# Fitting a minibinder to the ChsH2 C-terminal OB-fold domain

A β-sheet surface mixes greasy side chains with charged ones and exposes backbone groups along its edges. A binder has to cover the hydrophobic parts without stranding polar groups away from water. That was the problem posed by this site on a ChsH2 C-terminal OB-fold domain-containing protein from Alphaproteobacteria. All structures and binding outcomes here were computed, and none was measured.

Target sequence: MTAPMTEAPVKTNPHVFFAAGEVDGAPGLSASHCRICGKFTLGRVPVCSHCFSRDVESVAAGRRATLVEHSVAHHPAGGFAAPYAIGLIRTEEGLTLFAPLEGSLEGLAPGNRLRFVTVPRDGGATGFAYARG

Starting binder, 67 residues: QSILDKLLKKYPGFEEFIYIGIDIYLKLLKRRGKKPSKKKIYRYVEYLVKNFPYGEMSEEKLEELIN

In silico complex, binder last:
Amino acid sequence: MTAPMTEAPVKTNPHVFFAAGEVDGAPGLSASHCRICGKFTLGRVPVCSHCFSRDVESVAAGRRATLVEHSVAHHPAGGFAAPYAIGLIRTEEGLTLFAPLEGSLEGLAPGNRLRFVTVPRDGGATGFAYARG
Amino acid sequence: QSILDKLLKKYPGFEEFIYIGIDIYLKLLKRRGKKPSKKKIYRYVEYLVKNFPYGEMSEEKLEELIN
Repeated sequence: MTAPMTEAPVKTNPHVFFAAGEVDGAPGLSASHCRICGKFTLGRVPVCSHCFSRDVESVAAGRRATLVEHSVAHHPAGGFAAPYAIGLIRTEEGLTLFAPLEGSLEGLAPGNRLRFVTVPRDGGATGFAYARG
Repeated sequence: QSILDKLLKKYPGFEEFIYIGIDIYLKLLKRRGKKPSKKKIYRYVEYLVKNFPYGEMSEEKLEELIN
């Protein structure tokens, strides 16, 4: 039975992507930093979701993070060759998201430090992941 | 049949992400000494699938699902 991948389009979060050479000359997650309350929101927003100020700036974020939990998939899916790992990660700015993990999974545990990396994807596109280090 | 079967039927082509979501959720509960809830497992995994491949999970939403 063929999976009906075309029946429900793959949802992308339009606020979750990285910027390379565009924000402080470094890659990272696109985020908004509120200059009034100091909190971060993932993606580009015109108004702070925490205090509703319009004094927000676009920044790169998520360059460092910690692992909250992970799981390893042993079957290919969504353009990922098995085995691969998906982690729930928390950035130092307080953003929490799911993202692929790169590198060895040996000894990987909650609390491990992670760094943002760019990765090649099918079709020559660039994606991102997090790696221990 | 089961919550897993409901998710697999609703989100064909996302089977591995459904399994990943369940595994991560159960690990989070175990660390906090909480018992799993079929309703909350469904909500957590559905959230992951809808936000594929890079699902945002706000700290508030995560705490709601774990507690």

In the starting model, binder helix 2 lay across the target strand around S71, while helix 3 and the following loop met target F98. Below, every mutation is in the binder, and target residues are labelled as such.

## P to E at position 12, E to H at position 59

Relative to the starting design, predicted binding was about unchanged. Loop position 12 made no steady contact either way. On helix 4, H59 replaced a salt bridge to target R90 with a hydrogen bond and packing, apparently an even trade.

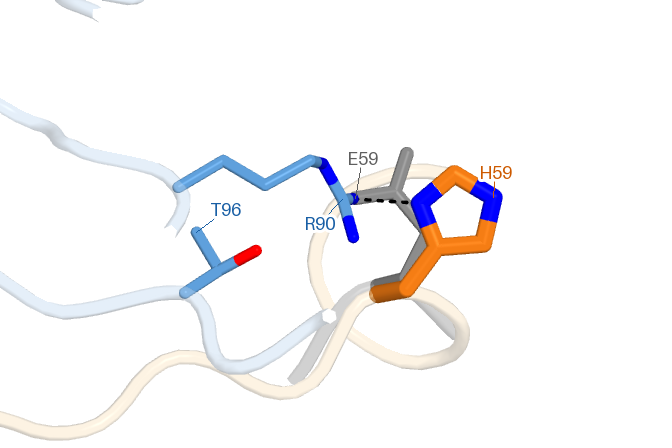
E to H at position 59 near target R90 and T96, with the old side chain gray, the new one orange and target residues blue. Each close-up shows one of several predicted models, with close polar atoms joined by dashes; only those that persist from model to model count as bonds in the text.

## F to L at position 14, E to Q at position 16, Y to L at position 44

These mutations were predicted to make little difference to binding. Loop residue L14 reached target T6. On helix 2, Q16 kept glutamate's contacts with target A73 and H75 and added a hydrogen bond to the target H74 backbone. L44 on helix 3 still packed against target F98, suggesting that an aromatic ring was optional there.

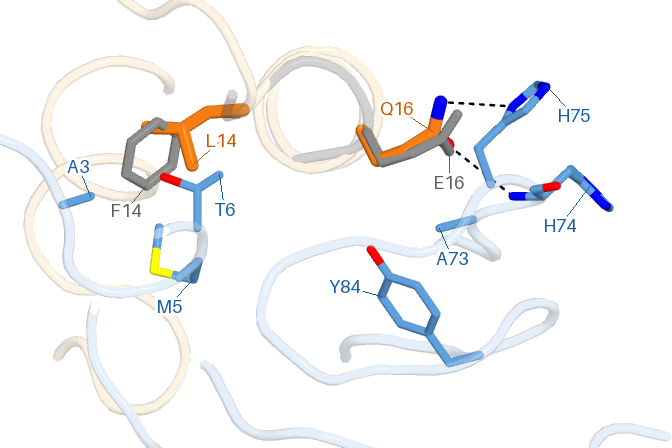
E to Q at position 16 and F to L at position 14, with target T6, A73, H74 and H75.

## F to H at position 14, E to R at position 56

With these installed, the binder was predicted to be roughly equivalent. H14 stayed off the target. Loop residue R56 packed against target L42 as glutamate had, so that contact likely used the side chain's carbon stem more than its charge.

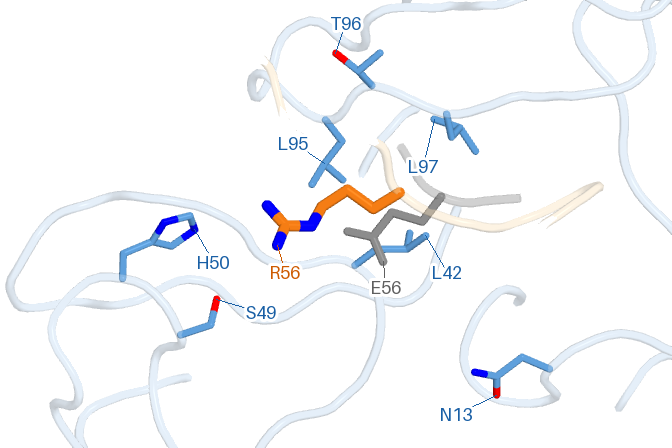
E to R at position 56, with target L42, T96 and L97.

## E to K at position 16, F to L at position 17

Predicted binding stayed level. K16 left target A73 and H75 for target Y84, while L17 on helix 2 preserved the packing on target I86. The binder shifted, losing the backbone hydrogen bond from G55 to target F98 but gaining packing through I24 and F52, which may have compensated.

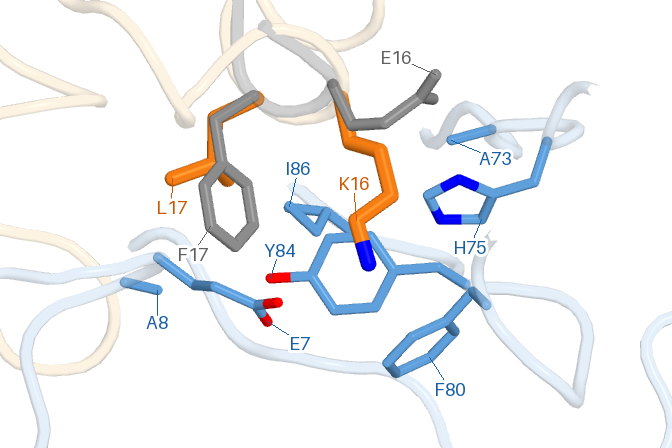
E to K at position 16 and F to L at position 17, with target A73, H75, Y84 and I86.

## E to R at position 16, K to R at position 27, Y to Q at position 54

This combination was predicted to impair binding. In a shifted pose, R16 moved to target F80 and Y84, and R27 on helix 2 lost lysine's hydrogen bond to the target H70 backbone. Loop residue Y54 had packed against target V16, P100 and F128 and hydrogen-bonded to the last one's backbone, whereas Q54 retained only target V16. Losing the ring was a plausible cause, though it was not isolated.

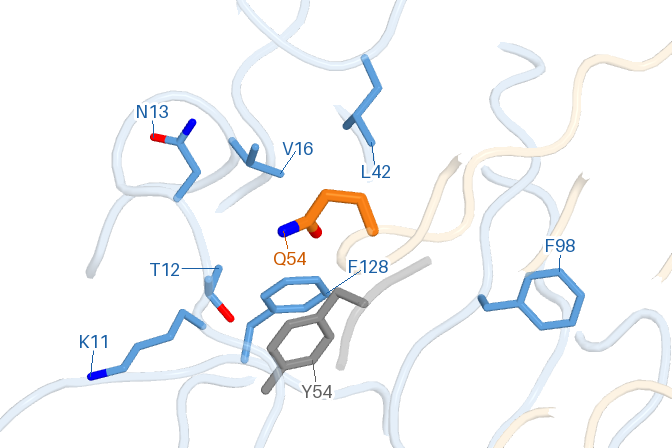
Y to Q at position 54, with target V16, F98 and F128.

## F to Q at position 17, D to T at position 23

With this pair installed, the model predicted an inferior binder. Q17 gave up target I86 and only grazed target A77. T23 on helix 2 still touched target S71 but lacked aspartate's hydrogen bond, and E16 lost its packing on target H75. These losses could have acted together.

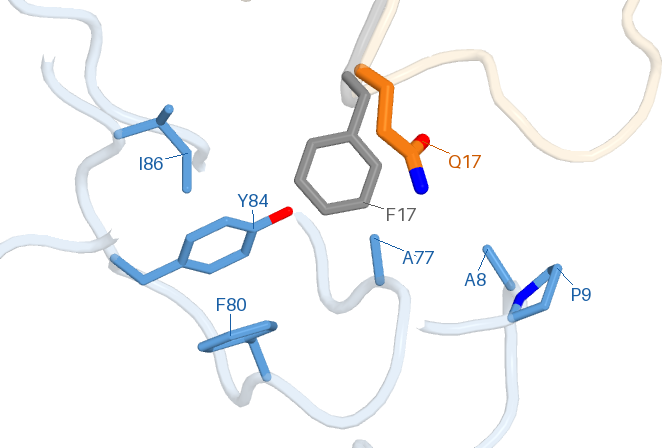
F to Q at position 17, with target A77, Y84 and I86.

## N to A at position 51, E to Y at position 56

Computed binding held steady. Position 51 on helix 3 had no stable contact before or after. Y56 packed against target L42, which evidently accepted an aromatic neighbour as well as charged ones.

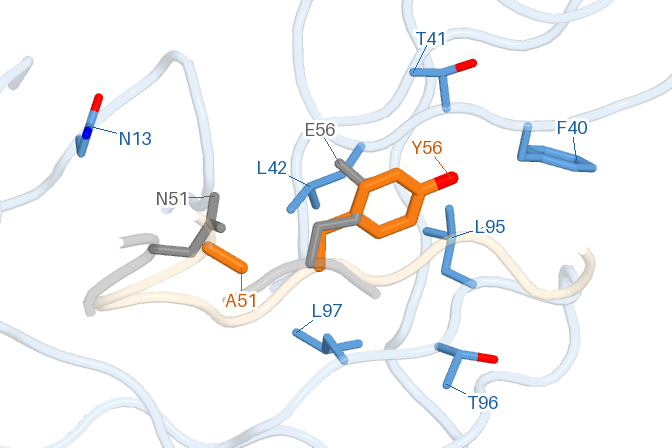
E to Y at position 56 and N to A at position 51, with target L42, T96 and L97.

## I to H at position 20, D to T at position 23, P to E at position 53

These mutations were expected to leave binding about the same. On helix 2, H20 kept isoleucine's packing on target S71, A73 and I86 and added hydrogen bonds to target S71 and Y84, perhaps replacing the one T23 lost. Loop position 53 remained marginal. The pose shifted, with I24 and M57 gaining packing while E16, Y44 and Y54 lost some.

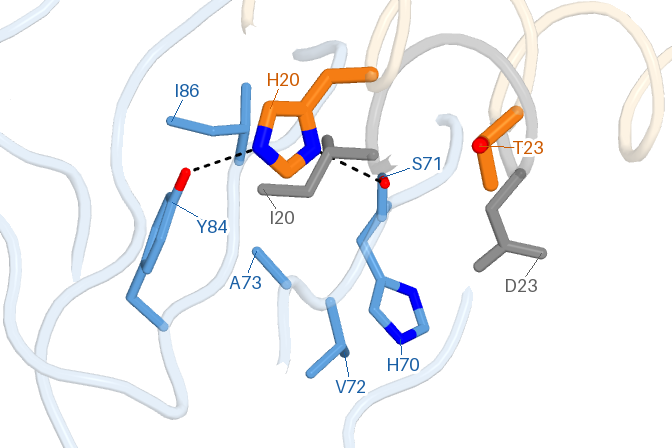
I to H at position 20 and D to T at position 23, with target S71, A73, Y84 and I86.

## F to E at position 14, E to K at position 16, I to K at position 24

With these installed, the binder was predicted to be far inferior, and no reliable complex emerged. I24 on helix 2 had packed against target H70, S71 and F98. Since K16 had been tolerated earlier and position 14 lay off the interface, burying a charge at 24 was the likeliest problem.

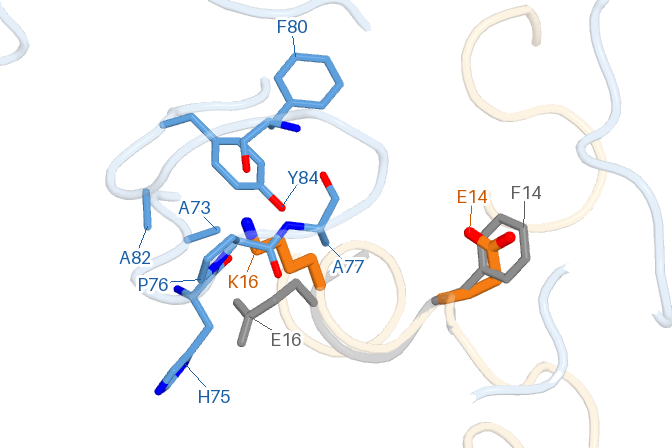
E to K at position 16 and F to E at position 14, laid onto the earlier design's pose near target A73, H75 and Y84.

## E to N at position 16, I to V at position 24, R to L at position 31

Predicted binding deteriorated sharply, and the binder could not be placed with confidence. Valine offered less bulk for target F98, and leucine could not reproduce the salt bridge from R31, on helix 2, to target E69. Asparagine also shortened the reach toward target H75. The effects could not be separated.

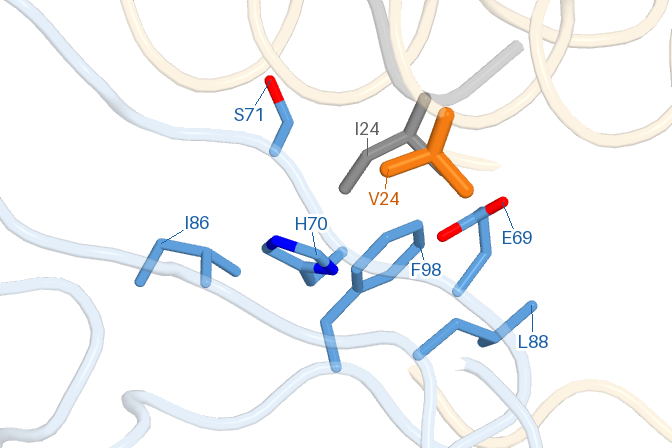
I to V at position 24, with target H70, S71 and F98.

## K to L at position 27, M to W at position 57

This pair was predicted to impair binding severely, again leaving no trustworthy pose. Leucine could not supply lysine's hydrogen bond to the target H70 backbone. Loop residue M57 had packed on target F98 while pairing its backbone with target T96, and a bulky indole may have crowded that arrangement.

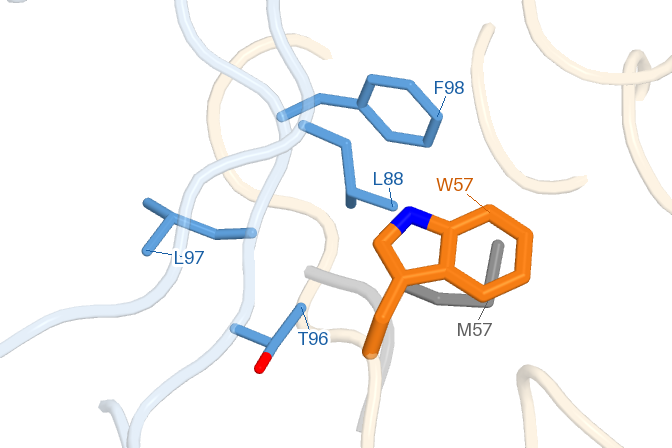
M to W at position 57, with target L88, T96 and F98.

## F to N at position 17, K to E at position 50

With these installed, the model predicted a superior binder, which became the best design so far. N17 abandoned target I86 and merely brushed target A77 and Y84, while position 50 on helix 3 stayed out of contact. Y54 gained a hydrogen bond to target R121, but the mutated residues' own contacts did not explain the improvement. Evidently position 17 did not have to be hydrophobic.

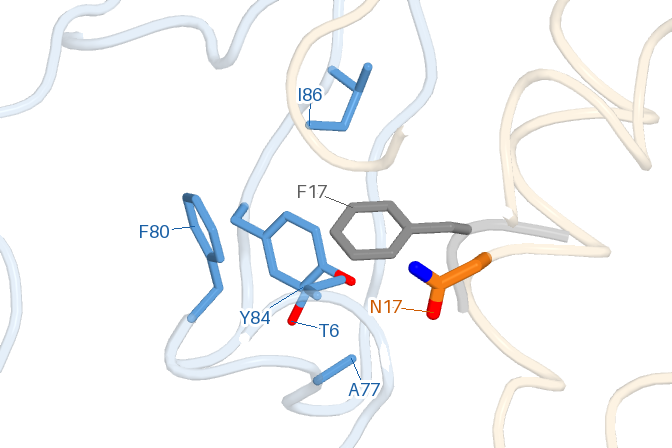
F to N at position 17, with target A77, Y84 and I86.

## L to A at position 28, F to M at position 52, E to Q at position 59

Against the new best design so far, predicted binding fell steeply. A28 on helix 2 lost target L88 and scarcely reached target E69. In the loop, F52 had covered target F80, Y84 and I86, but M52 kept only the last. Q59 lost both the salt bridge to target R90 and a hydrogen bond to target T96. The pose shifted, and the combined losses offered a plausible explanation.

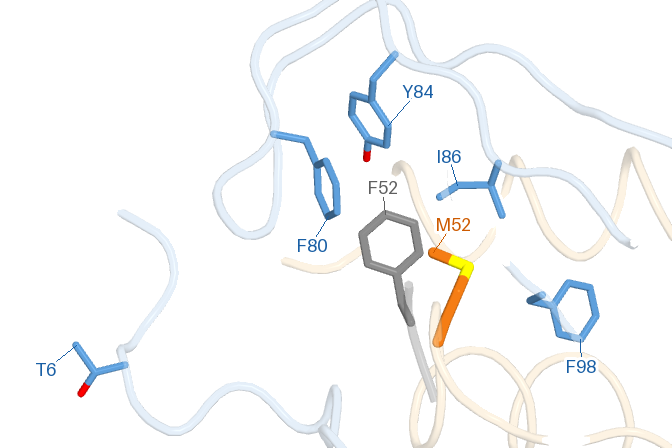
F to M at position 52, with target F80, Y84 and I86.

## L to A at position 48, F to M at position 52, P to K at position 53

These mutations were predicted to improve binding greatly, and the variant became the best design so far. In a shifted pose, A48 on helix 3 still touched target F98, and M52 moved from target F80, Y84 and I86 to join it. K53 exchanged proline's packing on target F80 and P100 for a salt bridge to target E7. Y54, E56 and M57 gained contacts too, while I20, L28 and Y44 lost some.

Trimming position 48 may have made room for methionine and let the loop reseat. Since M52 had also appeared in the previous variant, the credit belonged to the combination.

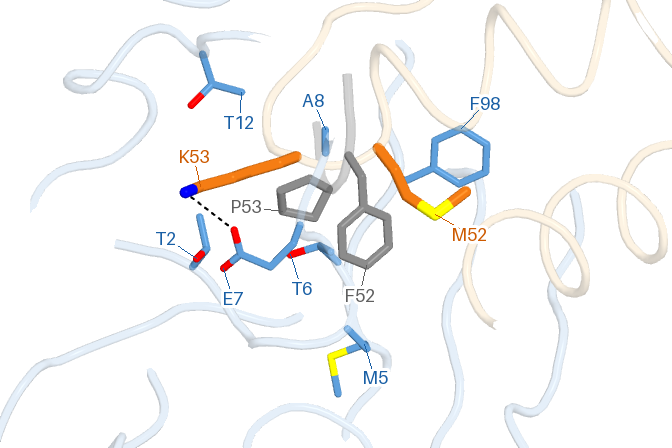
P to K at position 53 and F to M at position 52 near target E7 and F98, with the old binder laid onto the new pose.

## F to E at position 14, E to G at position 56

With this pair installed, the binder was predicted to be inferior. E14 made no steady contact. E56 had packed on target L42 and hydrogen-bonded to its backbone, but glycine hardly touched it. The pose shifted and Y54 lost target V16 and F128, so removing the side chain may have loosened the loop.

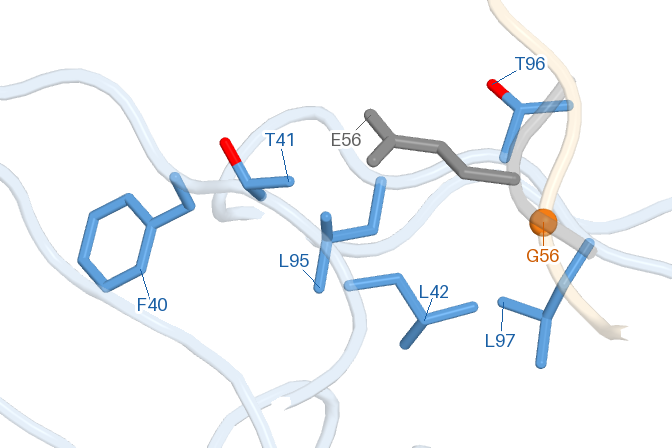
E to G at position 56, with target L42, T96 and L97.

## E to W at position 16, D to N at position 23, R to H at position 31

Computed binding dropped markedly. W16 packed on target H75 instead of target A73, N23 kept the hydrogen bond to target S71, and H31 traded target P110 for a hydrogen bond to target E69. These contacts looked reasonable, but the binder shifted and Y54 again lost target V16 and F128, possibly the larger cost.

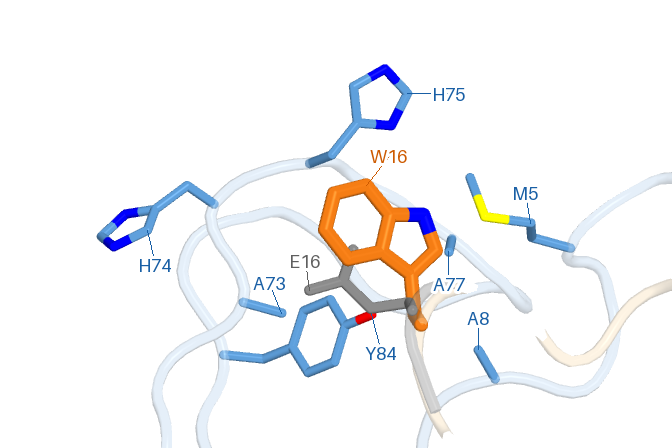
E to W at position 16, with target A73, H74 and H75.

## E to W at position 16, M to T at position 52, Y to R at position 54

These mutations were predicted to weaken binding greatly. W16 added packing on target P9 and H75. T52 left target F98 and R54 left target V16 and F128, both forming backbone hydrogen bonds with target N13. As the pose shifted, E56 lost target L42 and M57 lost its backbone pairing with target T96. New contacts near the target's N-terminus apparently could not make up for this.

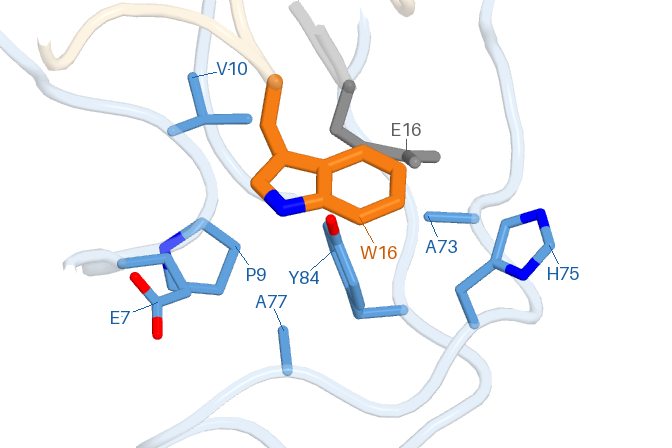
E to W at position 16, with target P9, A73 and H75.

## F to E at position 14, M to I at position 57

With these installed, the model predicted an equivalent binder. E14 formed a salt bridge with target K11 without evident benefit. I57 preserved the backbone pairing with target T96 and the packing on target T96 and F98. Because E14 was tolerated here, glycine at 56 became the likelier cause of the earlier decline.

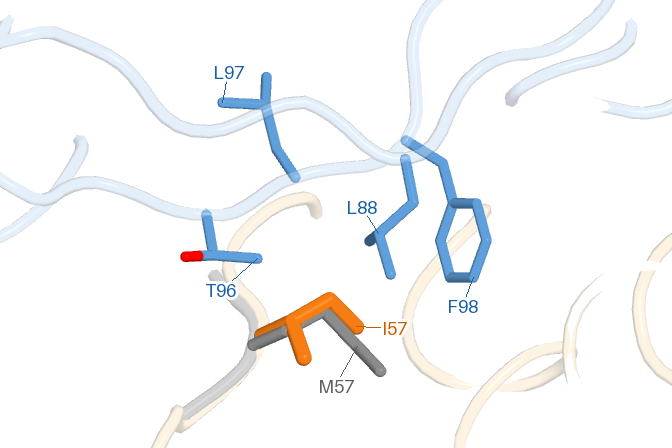
M to I at position 57, with target T96 and F98.

## The final design

The best design overall carried five mutations: F to N at position 17, L to A at position 48, K to E at position 50, F to M at position 52 and P to K at position 53. It was predicted to bind far better than the start, with a confidently modelled interface.

Final sequence: QSILDKLLKKYPGFEENIYIGIDIYLKLLKRRGKKPSKKKIYRYVEYAVENMKYGEMSEEKLEELIN

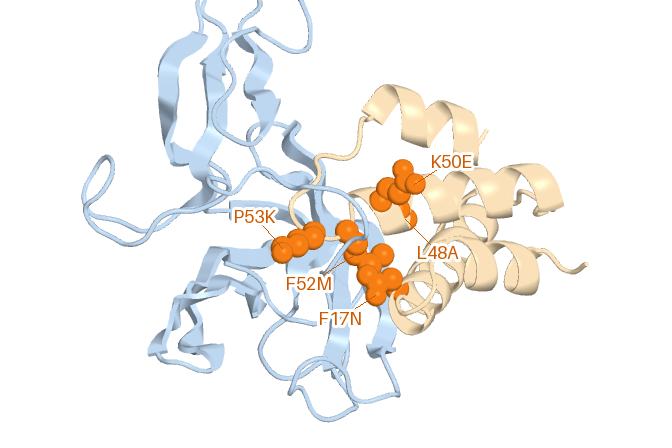
The whole final complex, with the target pale blue, the binder pale orange and side chains that differ from the start as orange spheres.

## What this target wants

The predictions favored a hydrophobic cluster around target F98, built from binder I24, A48, M52 and methionine or isoleucine at 57, whose backbone paired with target T96. Nearby, they favored Y54 against target V16 and F128, K53 opposite target E7, and a substantial side chain at 56, charged or aromatic, against target L42.

Along helix 2, they favored I20 against target I86, a hydrogen bond from D23 to target S71, and K27 and L28 beside target E69, with the lysine reaching the target H70 backbone. Positions 14, 16 and 17 accepted several substitutions.

The changes to avoid were lysine or valine at 24, tryptophan at 16 or 57, glycine at 56, and replacements of K27, L28, R31 or Y54. Each appeared only alongside other mutations, so these remained inferences. Overall, the predictions favored a well-seated loop around target F98 over extra contacts at the rim.